# Nanobody edits against an archaeal ribonuclease P protein

Target, ribonuclease P protein component 2 from a Candidatus Woesearchaeota archaeon: MAAIKALMPSQREKKRYLAFEAIAEKEFANSIMKLVVREITKFLGELGMAKAGIMIIPTQKNNQGILRIDHKHVNEVKAALTLIKEIDNQQVIVRSLGVSGILNKAQVYTR

Starting nanobody: QVQLVESGGGLVQPGRSLRLSCAASGYPDGIFLMAWYRQAPGKQRELVASITSRRITIYADSVKGRFTISRDNGKNTVYLQMNSLKPEDTAVYYCNVDFGLYWGQGTQVTVSS

Predicted complex (target, then binder):
């Protein structure tokens, strides 16, 4: 028998932490998180956002963020992030820095 | 400035009911999502229930059928009716708007004899 026991589906971590950053010409005066969540709502809709179980996790840098997401919805949130073209009246590139089931590991991606 | 004021917590016996309310003020836009989270000692803060501006609701499995979330969009107020309370419902309950952007200070709910 293996020393590492396979977890039952009900025992698995069901949340994922998606770290990301926005790259823009000018620094952001405030955290991008309110605007990012507004933008991804345009792509997912109210029902999609509610089902995704999204929760903002505070980060230190204004141009970075972490979202806690239900594991079944990570890919659609990642896709929605890549569709954001503008935040705070400036063009941006939003890119994923990493995804983890463990918050502490996700926080390593944000400096 | 945004303020979230929770009320309605307290100490109750198992099987009883409590009704929580949370009024949001200072929020310049319409509030998309209002929610209740709870955190028991040593545990992560977990979603209890959420409700969108169009009244689409999500409930944690542990509270379905016992708890009812509702909102008054005109008052920017969210309510949580908690029926058939159990000792495992003991936690600090936090009001939240827009996916964790703003949190209340929390209100203690204790279910004990």
């Amino acid at each position: 028998m293996a020393a590492i026991k396979a977890l039952m589906p009900s025992q698995r971590e069901k949340k994922r932490y998606l770290a990301f950053e926005a790259i823009a010409e000018k620094e952001f005066a405030n955290s991008i998180m309110k605007l990012v969540v507004r933008e991804i709502t345009k792509f997912l809709g109210e029902l999609g956002m509610a089902k995704a179980g999204i929760m903002i996790i505070p980060t230190q840098k204004n141009n970075q963020g972490i979202l806690r997401i239900d594991h079944k919805h990570v890919n659609e949130v990642k896709a929605a992030l890549t569709l954001i073209k503008e935040i705070d009246n400036q063009q941006v590139i939003v890119r994923s820095l990493g995804v983890s089931g463990i918050l502490n590991k996700a926080q390593v991606y944000t400096r | 400035q945004v303020q979230l004021v929770e009320s309605g917590g307290g100490l109750v016996q198992p099987g009883r009911s409590l009704r929580l309310s949370c009024a949001a003020s200072g929020y310049p836009d319409g509030i998309f999502l209002m929610a209740w989270y709870r955190q028991a000692p040593g545990k992560q803060r977990e979603l209890v229930a959420s409700i969108t501006s169009r009244r689409i609701t999500i409930y944690a499995d542990s509270v379905k059928g016992r708890f009812t979330i509702s909102r008054d969009n005109g008052k920017n107020t969210v309510y949580l009716q908690m029926n058939s309370l159990k000792p495992e419902d003991t936690a600090v309950y936090y009001c939240n708007v827009d996916f964790g952007l703003y949190w209340g200070q929390g209100t203690q709910v204790t279910v004990s004899s």

The site combined a hydrophobic patch (target V37, M49 and I54 to I56) with charged helix residues (target K34, R38 and E46). Nanobody F99 lay in the patch, D29 paired with K34 and R38, and framework Y37 and W103 rested against target M55. Numbering is sequential along each chain, and every edit is to the nanobody. All structures and outcomes here were computed, not measured.

## D29G + F99D

When D29G + F99D was modeled, the complex was destabilized. No reliable pose emerged. The edits removed the salt bridges to target K34 and R38 and replaced the ring in the hydrophobic patch with a charge. Either could have been responsible.

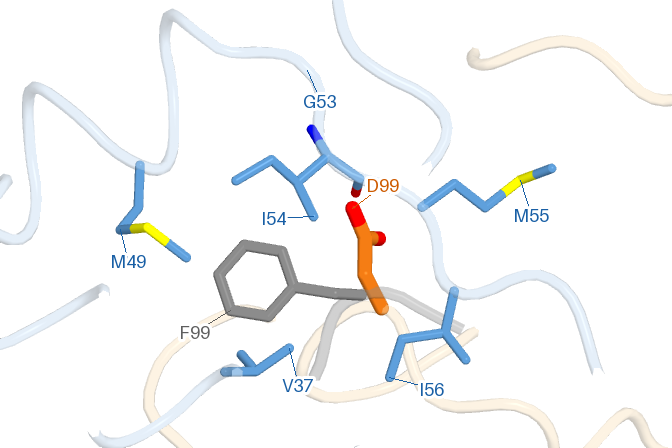
F99D laid onto the earlier pose near target V37, M49 and I56, with the old side chain gray, the new one orange and target residues blue. Dashes in these pictures mark polar contacts in a single prediction; the text goes by what most predictions agree on, which may be fewer bonds.

## F99W

With F99W applied, predicted binding was enhanced. Tryptophan kept the contacts with target V37, M49 and I54 and the backbone hydrogen bond to I56. Nanobody I58 gained target L47, while D29 lost R38. The larger ring may have filled the patch better. This became the running best.

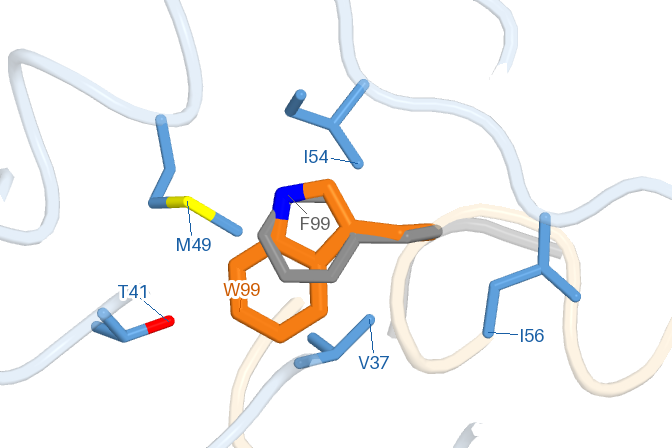
F99W beside target V37, M49, I54 and I56.

## W99Y

Computed against the running best, W99Y came out about flat for binding. Tyrosine made the same contacts and backbone bond, suggesting that either ring suited the patch. W99 stayed.

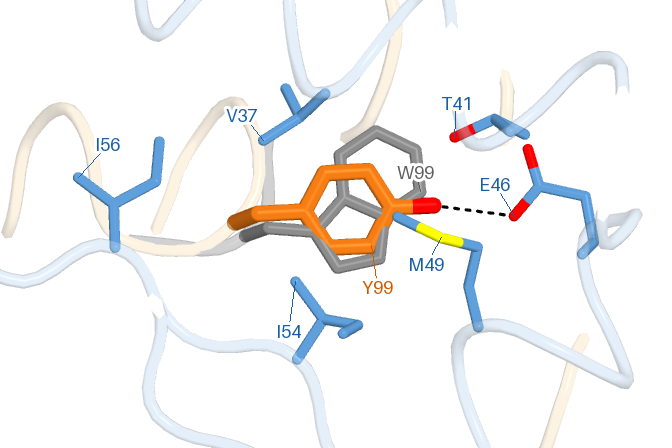
W99Y beside target V37, M49, I54 and I56.

## Y27W + D29E + F32H + R54K

With Y27W + D29E + F32H + R54K in place, predicted binding stayed about level. The longer E29 reached target R38 as well as K34, but W27 lost the tyrosine's contact with K34. H32 and K54 only grazed target E46, replacing residues that by then had no stable partner. None was kept.

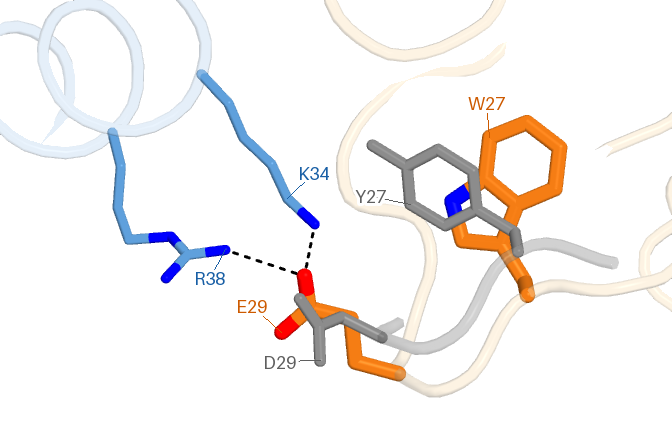
D29E and Y27W near target K34 and R38.

## F32L + I56R

The model indicated that F32L + I56R strengthened the interface. L32 settled against target K34 and R38, whose long aliphatic stems can accommodate a leucine, whereas F32 had held no lasting contact. R56, like the isoleucine, only brushed target E46. The pose moved: nanobody D98 took over the K34 salt bridge from D29, G30 gained a backbone hydrogen bond to K34, and R45 lost one to target R68. Both edits were carried forward.

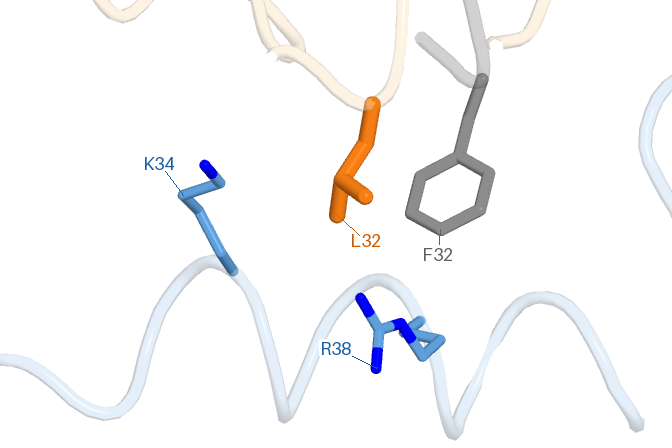
F32L beside target K34 and R38.

## R56V

For R56V, the predicted consequence was a loss in binding. Both side chains barely reached target E46. Nanobody D98 lost its packing against K34, although R45 regained its bond to target R68. Arginine may have offered a loose attraction to E46 in this setting, and it stayed.

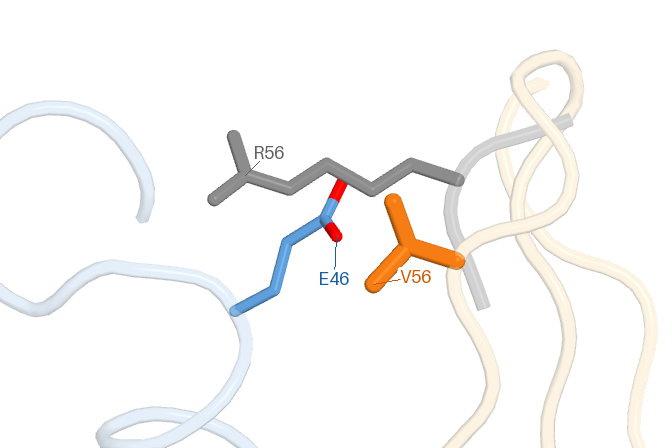
R56V near target E46.

## Y27L + L101N

When Y27L + L101N was modeled, the complex was strongly destabilized. Its pose was uncertain. Y27 had only skimmed target K34, whereas L101 had lain against K34 and I56. A polar amide on that nonpolar surface was the likelier cause, though it was not tested alone.

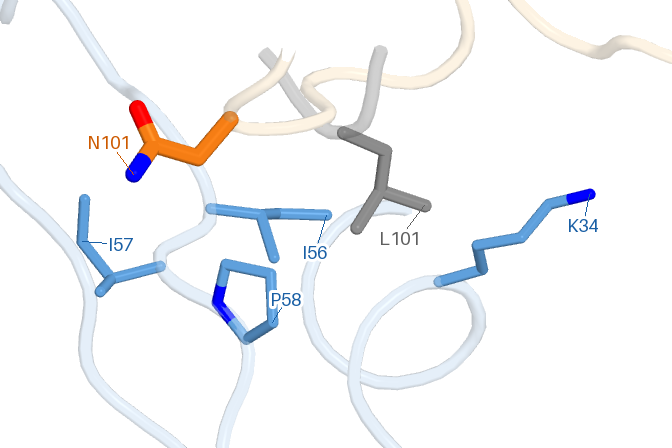
L101N laid onto the earlier pose near target K34, I56 and P58.

## S53E

With S53E applied, expected binding improved. Neither residue held a stable target contact, so direct contacts did not explain the gain. Longer-range attraction to target R38 was one possibility. E53 joined the running best.

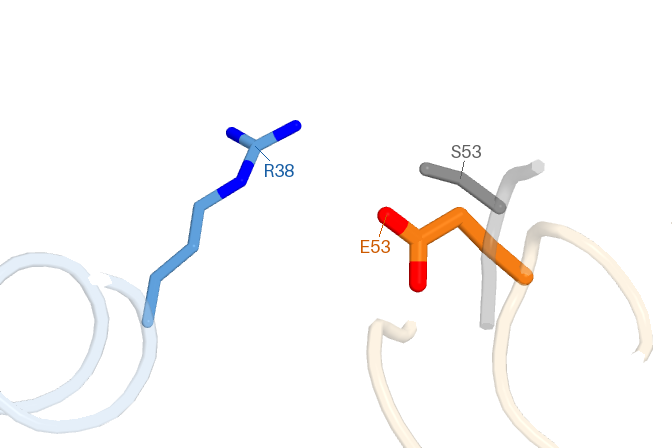
S53E near target R38.

## Y27F + D98V + W99Y + L101F

Compared with the running best, Y27F + D98V + W99Y + L101F computed as strongly negative for binding. No dependable pose was found. W99Y alone had been tolerated, and Y27 was peripheral. Suspicion fell on V98, which could not form a salt bridge with target K34, and on the bulkier F101 near target I56.

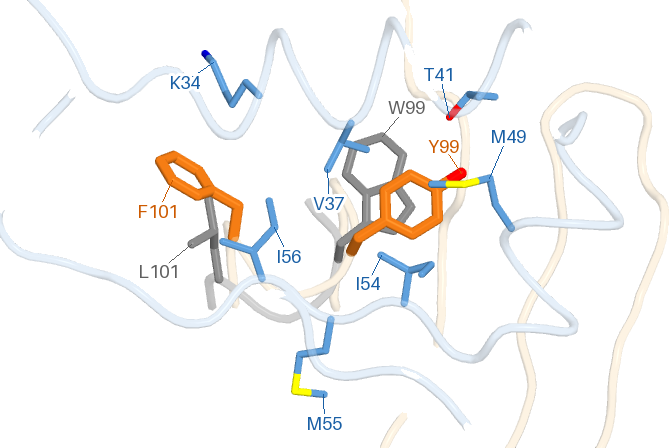
W99Y and L101F with target K34, V37, M49 and I56.

## T52S + R56V + T57P + W99Y

With T52S + R56V + T57P + W99Y in place, predicted binding rose. S52 hydrogen-bonded to target E46, which threonine had only grazed. V56 still lay against E46 but gave up a salt bridge that R56 had by then formed. P57 lightly touched target M1 and A2, and Y99 added target M49 and M55 to the tryptophan's contacts. Nanobody L32 also gained target V37, and L101 gained P58.

Alone, R56V had been unfavorable and W99Y neutral, so the gain probably involved position 52, position 57 or the combination. All four edits were carried forward.

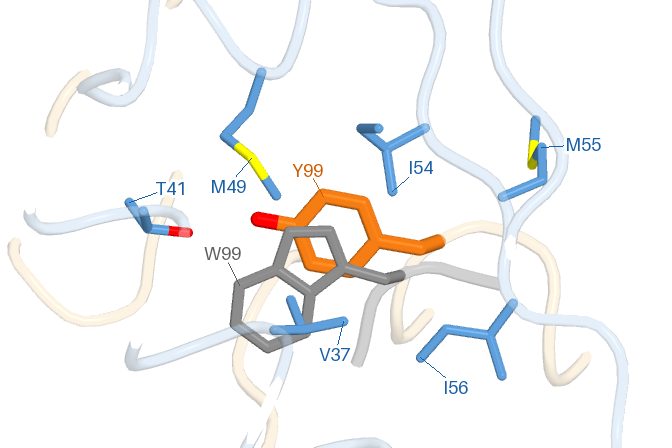
W99Y among target V37, M49, I54, M55 and I56.

## L32I + E53G + D98N + L101I

The model indicated that L32I + E53G + D98N + L101I greatly weakened the interface. The variant had no trustworthy pose. E53 now paired with target R38 and D98 with K34, and both charges were removed. The isoleucines also changed the shapes fitted against target V37 and I56. These effects could not be separated.

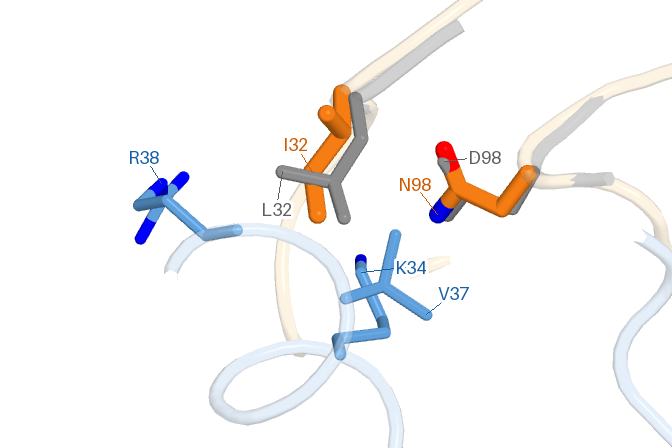
L32I and D98N laid onto the earlier pose near target K34, V37 and R38.

## P28D + I58A

The predicted result of P28D + I58A was weaker binding. Position 28 had no lasting contact either way. I58 had nestled among target A2, I4, L47 and A50, while alanine only just reached A50. The pose shifted, and nanobody L101 lost target P58. Emptying this hydrophobic niche was the probable cost.

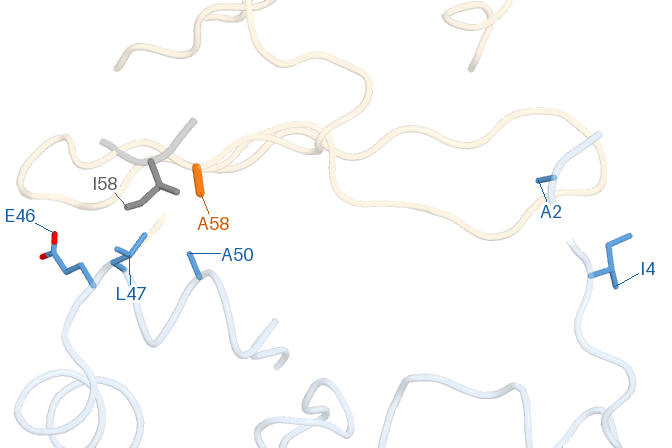
I58A among target A2, I4, L47 and A50.

## D98S

When D98S was modeled, the complex was greatly destabilized. Serine lost both the salt bridge and the packing with target K34, and only brushed I56. The pose moved, and nanobody S52 lost packing against target E46. This single edit suggested that the charge pair helped hold the nanobody in position.

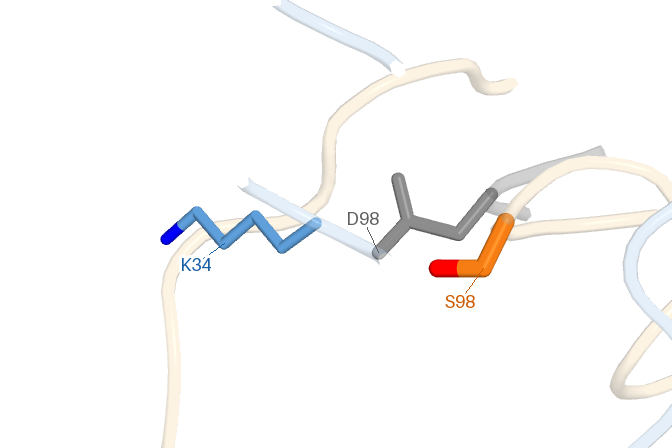
D98S near target K34.

## Y59N

With Y59N applied, binding was predicted to be roughly maintained. Y59 had lain against target M1 and made a backbone hydrogen bond to I4, while asparagine kept neither. These contacts at the target's terminus apparently mattered little. Y59 stayed.

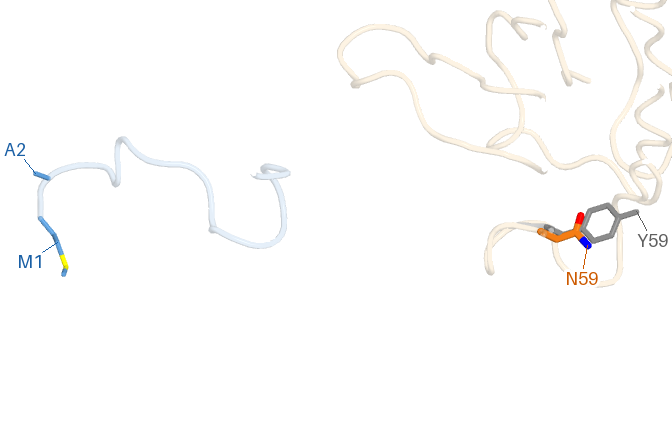
Y59N near target M1 and A2.

## Y99R + G100M

Set against the running best, Y99R + G100M computed as much less favorable for binding. R99 kept the backbone bond and gained a salt bridge to target E46, but left V37. M100 only skimmed target M55 and I56. In the shifted pose, nanobody L101 gained contacts, but L32 lost target V37, Y37 lost M55 and S52 lost its hydrogen bond to E46. Either edit might have displaced the loop.

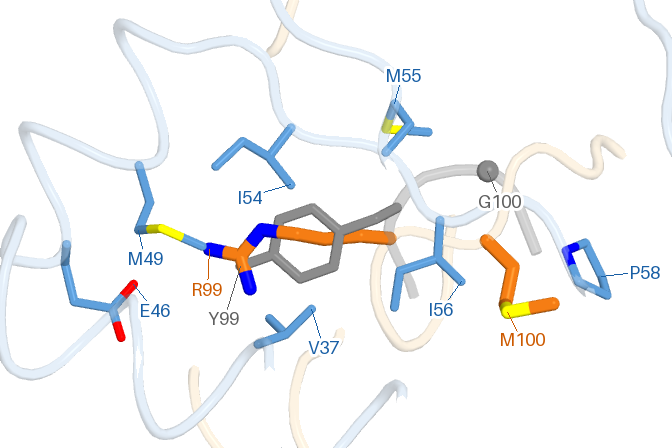
Y99R and G100M with target V37, E46, M49 and M55.

## G100R + L101M

With G100R + L101M in place, predicted binding fell sharply. R100 pressed against target M55, which glycine had hardly touched, and brought a like charge near target R68. M101 kept target I56 but lost P58. As the pose moved, nanobody Y37 and W103 left M55, and D98 lost packing with K34. Crowding and repulsion were both plausible.

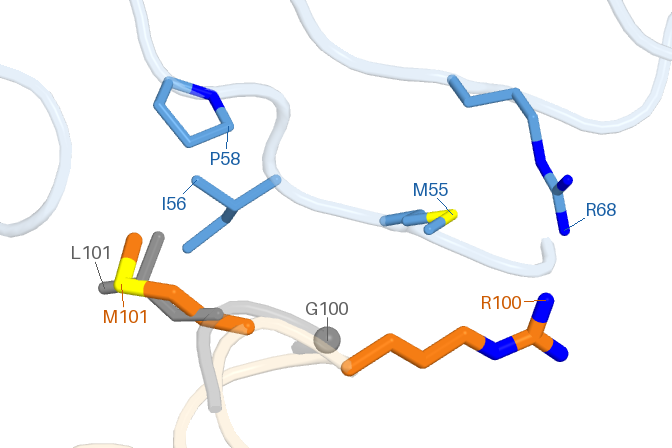
G100R and L101M near target M55, I56, P58 and R68.

## G100L

The model indicated that G100L alone greatly weakened the interface. Leucine contacted target M55, but the pose shifted and again Y37 and W103 lost M55, while D98 lost packing with K34. New K34 contacts from nanobody Y27 and D29 did not compensate. Since an uncharged residue sufficed, glycine probably provided clearance or a backbone shape that larger residues could not.

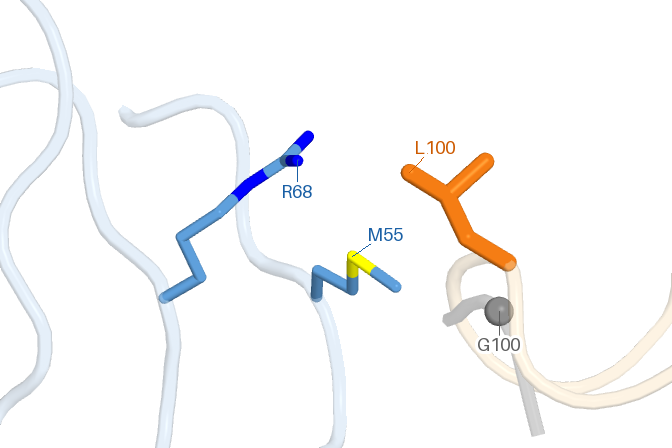
G100L near target M55 and R68.

## The overall best

Final nanobody: QVQLVESGGGLVQPGRSLRLSCAASGYPDGILLMAWYRQAPGKQRELVASISERRVPIYADSVKGRFTISRDNGKNTVYLQMNSLKPEDTAVYYCNVDYGLYWGQGTQVTVSS

The best design came from T52S + R56V + T57P + W99Y and differed from the start by F32L + T52S + S53E + I56V + T57P + F99Y. It was predicted to bind far better than the start, with a confidently modeled interface.

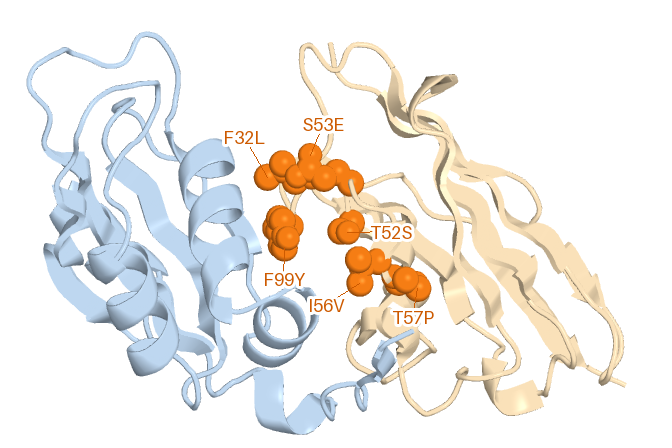
The final complex, with the target pale blue, the nanobody pale orange and side chains that differ from the start as orange spheres.

## What this target wants

The predictions favored a large aromatic at nanobody position 99, filling the target's V37, M49 and I54 patch while bonding to the backbone of I56. They also favored glycine at 100, with framework Y37 and W103 against target M55. Aliphatic side chains at 32, 58 and 101 covered the surrounding nonpolar surface, although their support came from combined edits.

Among polar residues, the predictions favored aspartate at 98 for target K34 and glutamate at 53 near R38. Serine at 52, bonded to target E46, belonged to the best combination. The preference at 56 seemed to depend on its neighbors, and position 59 tolerated change.

The changes to avoid were bulk at 100 and loss of the acid at 98. Less certainly, the predictions disfavored a charge at 99, a polar residue at 101 and a small one at 58.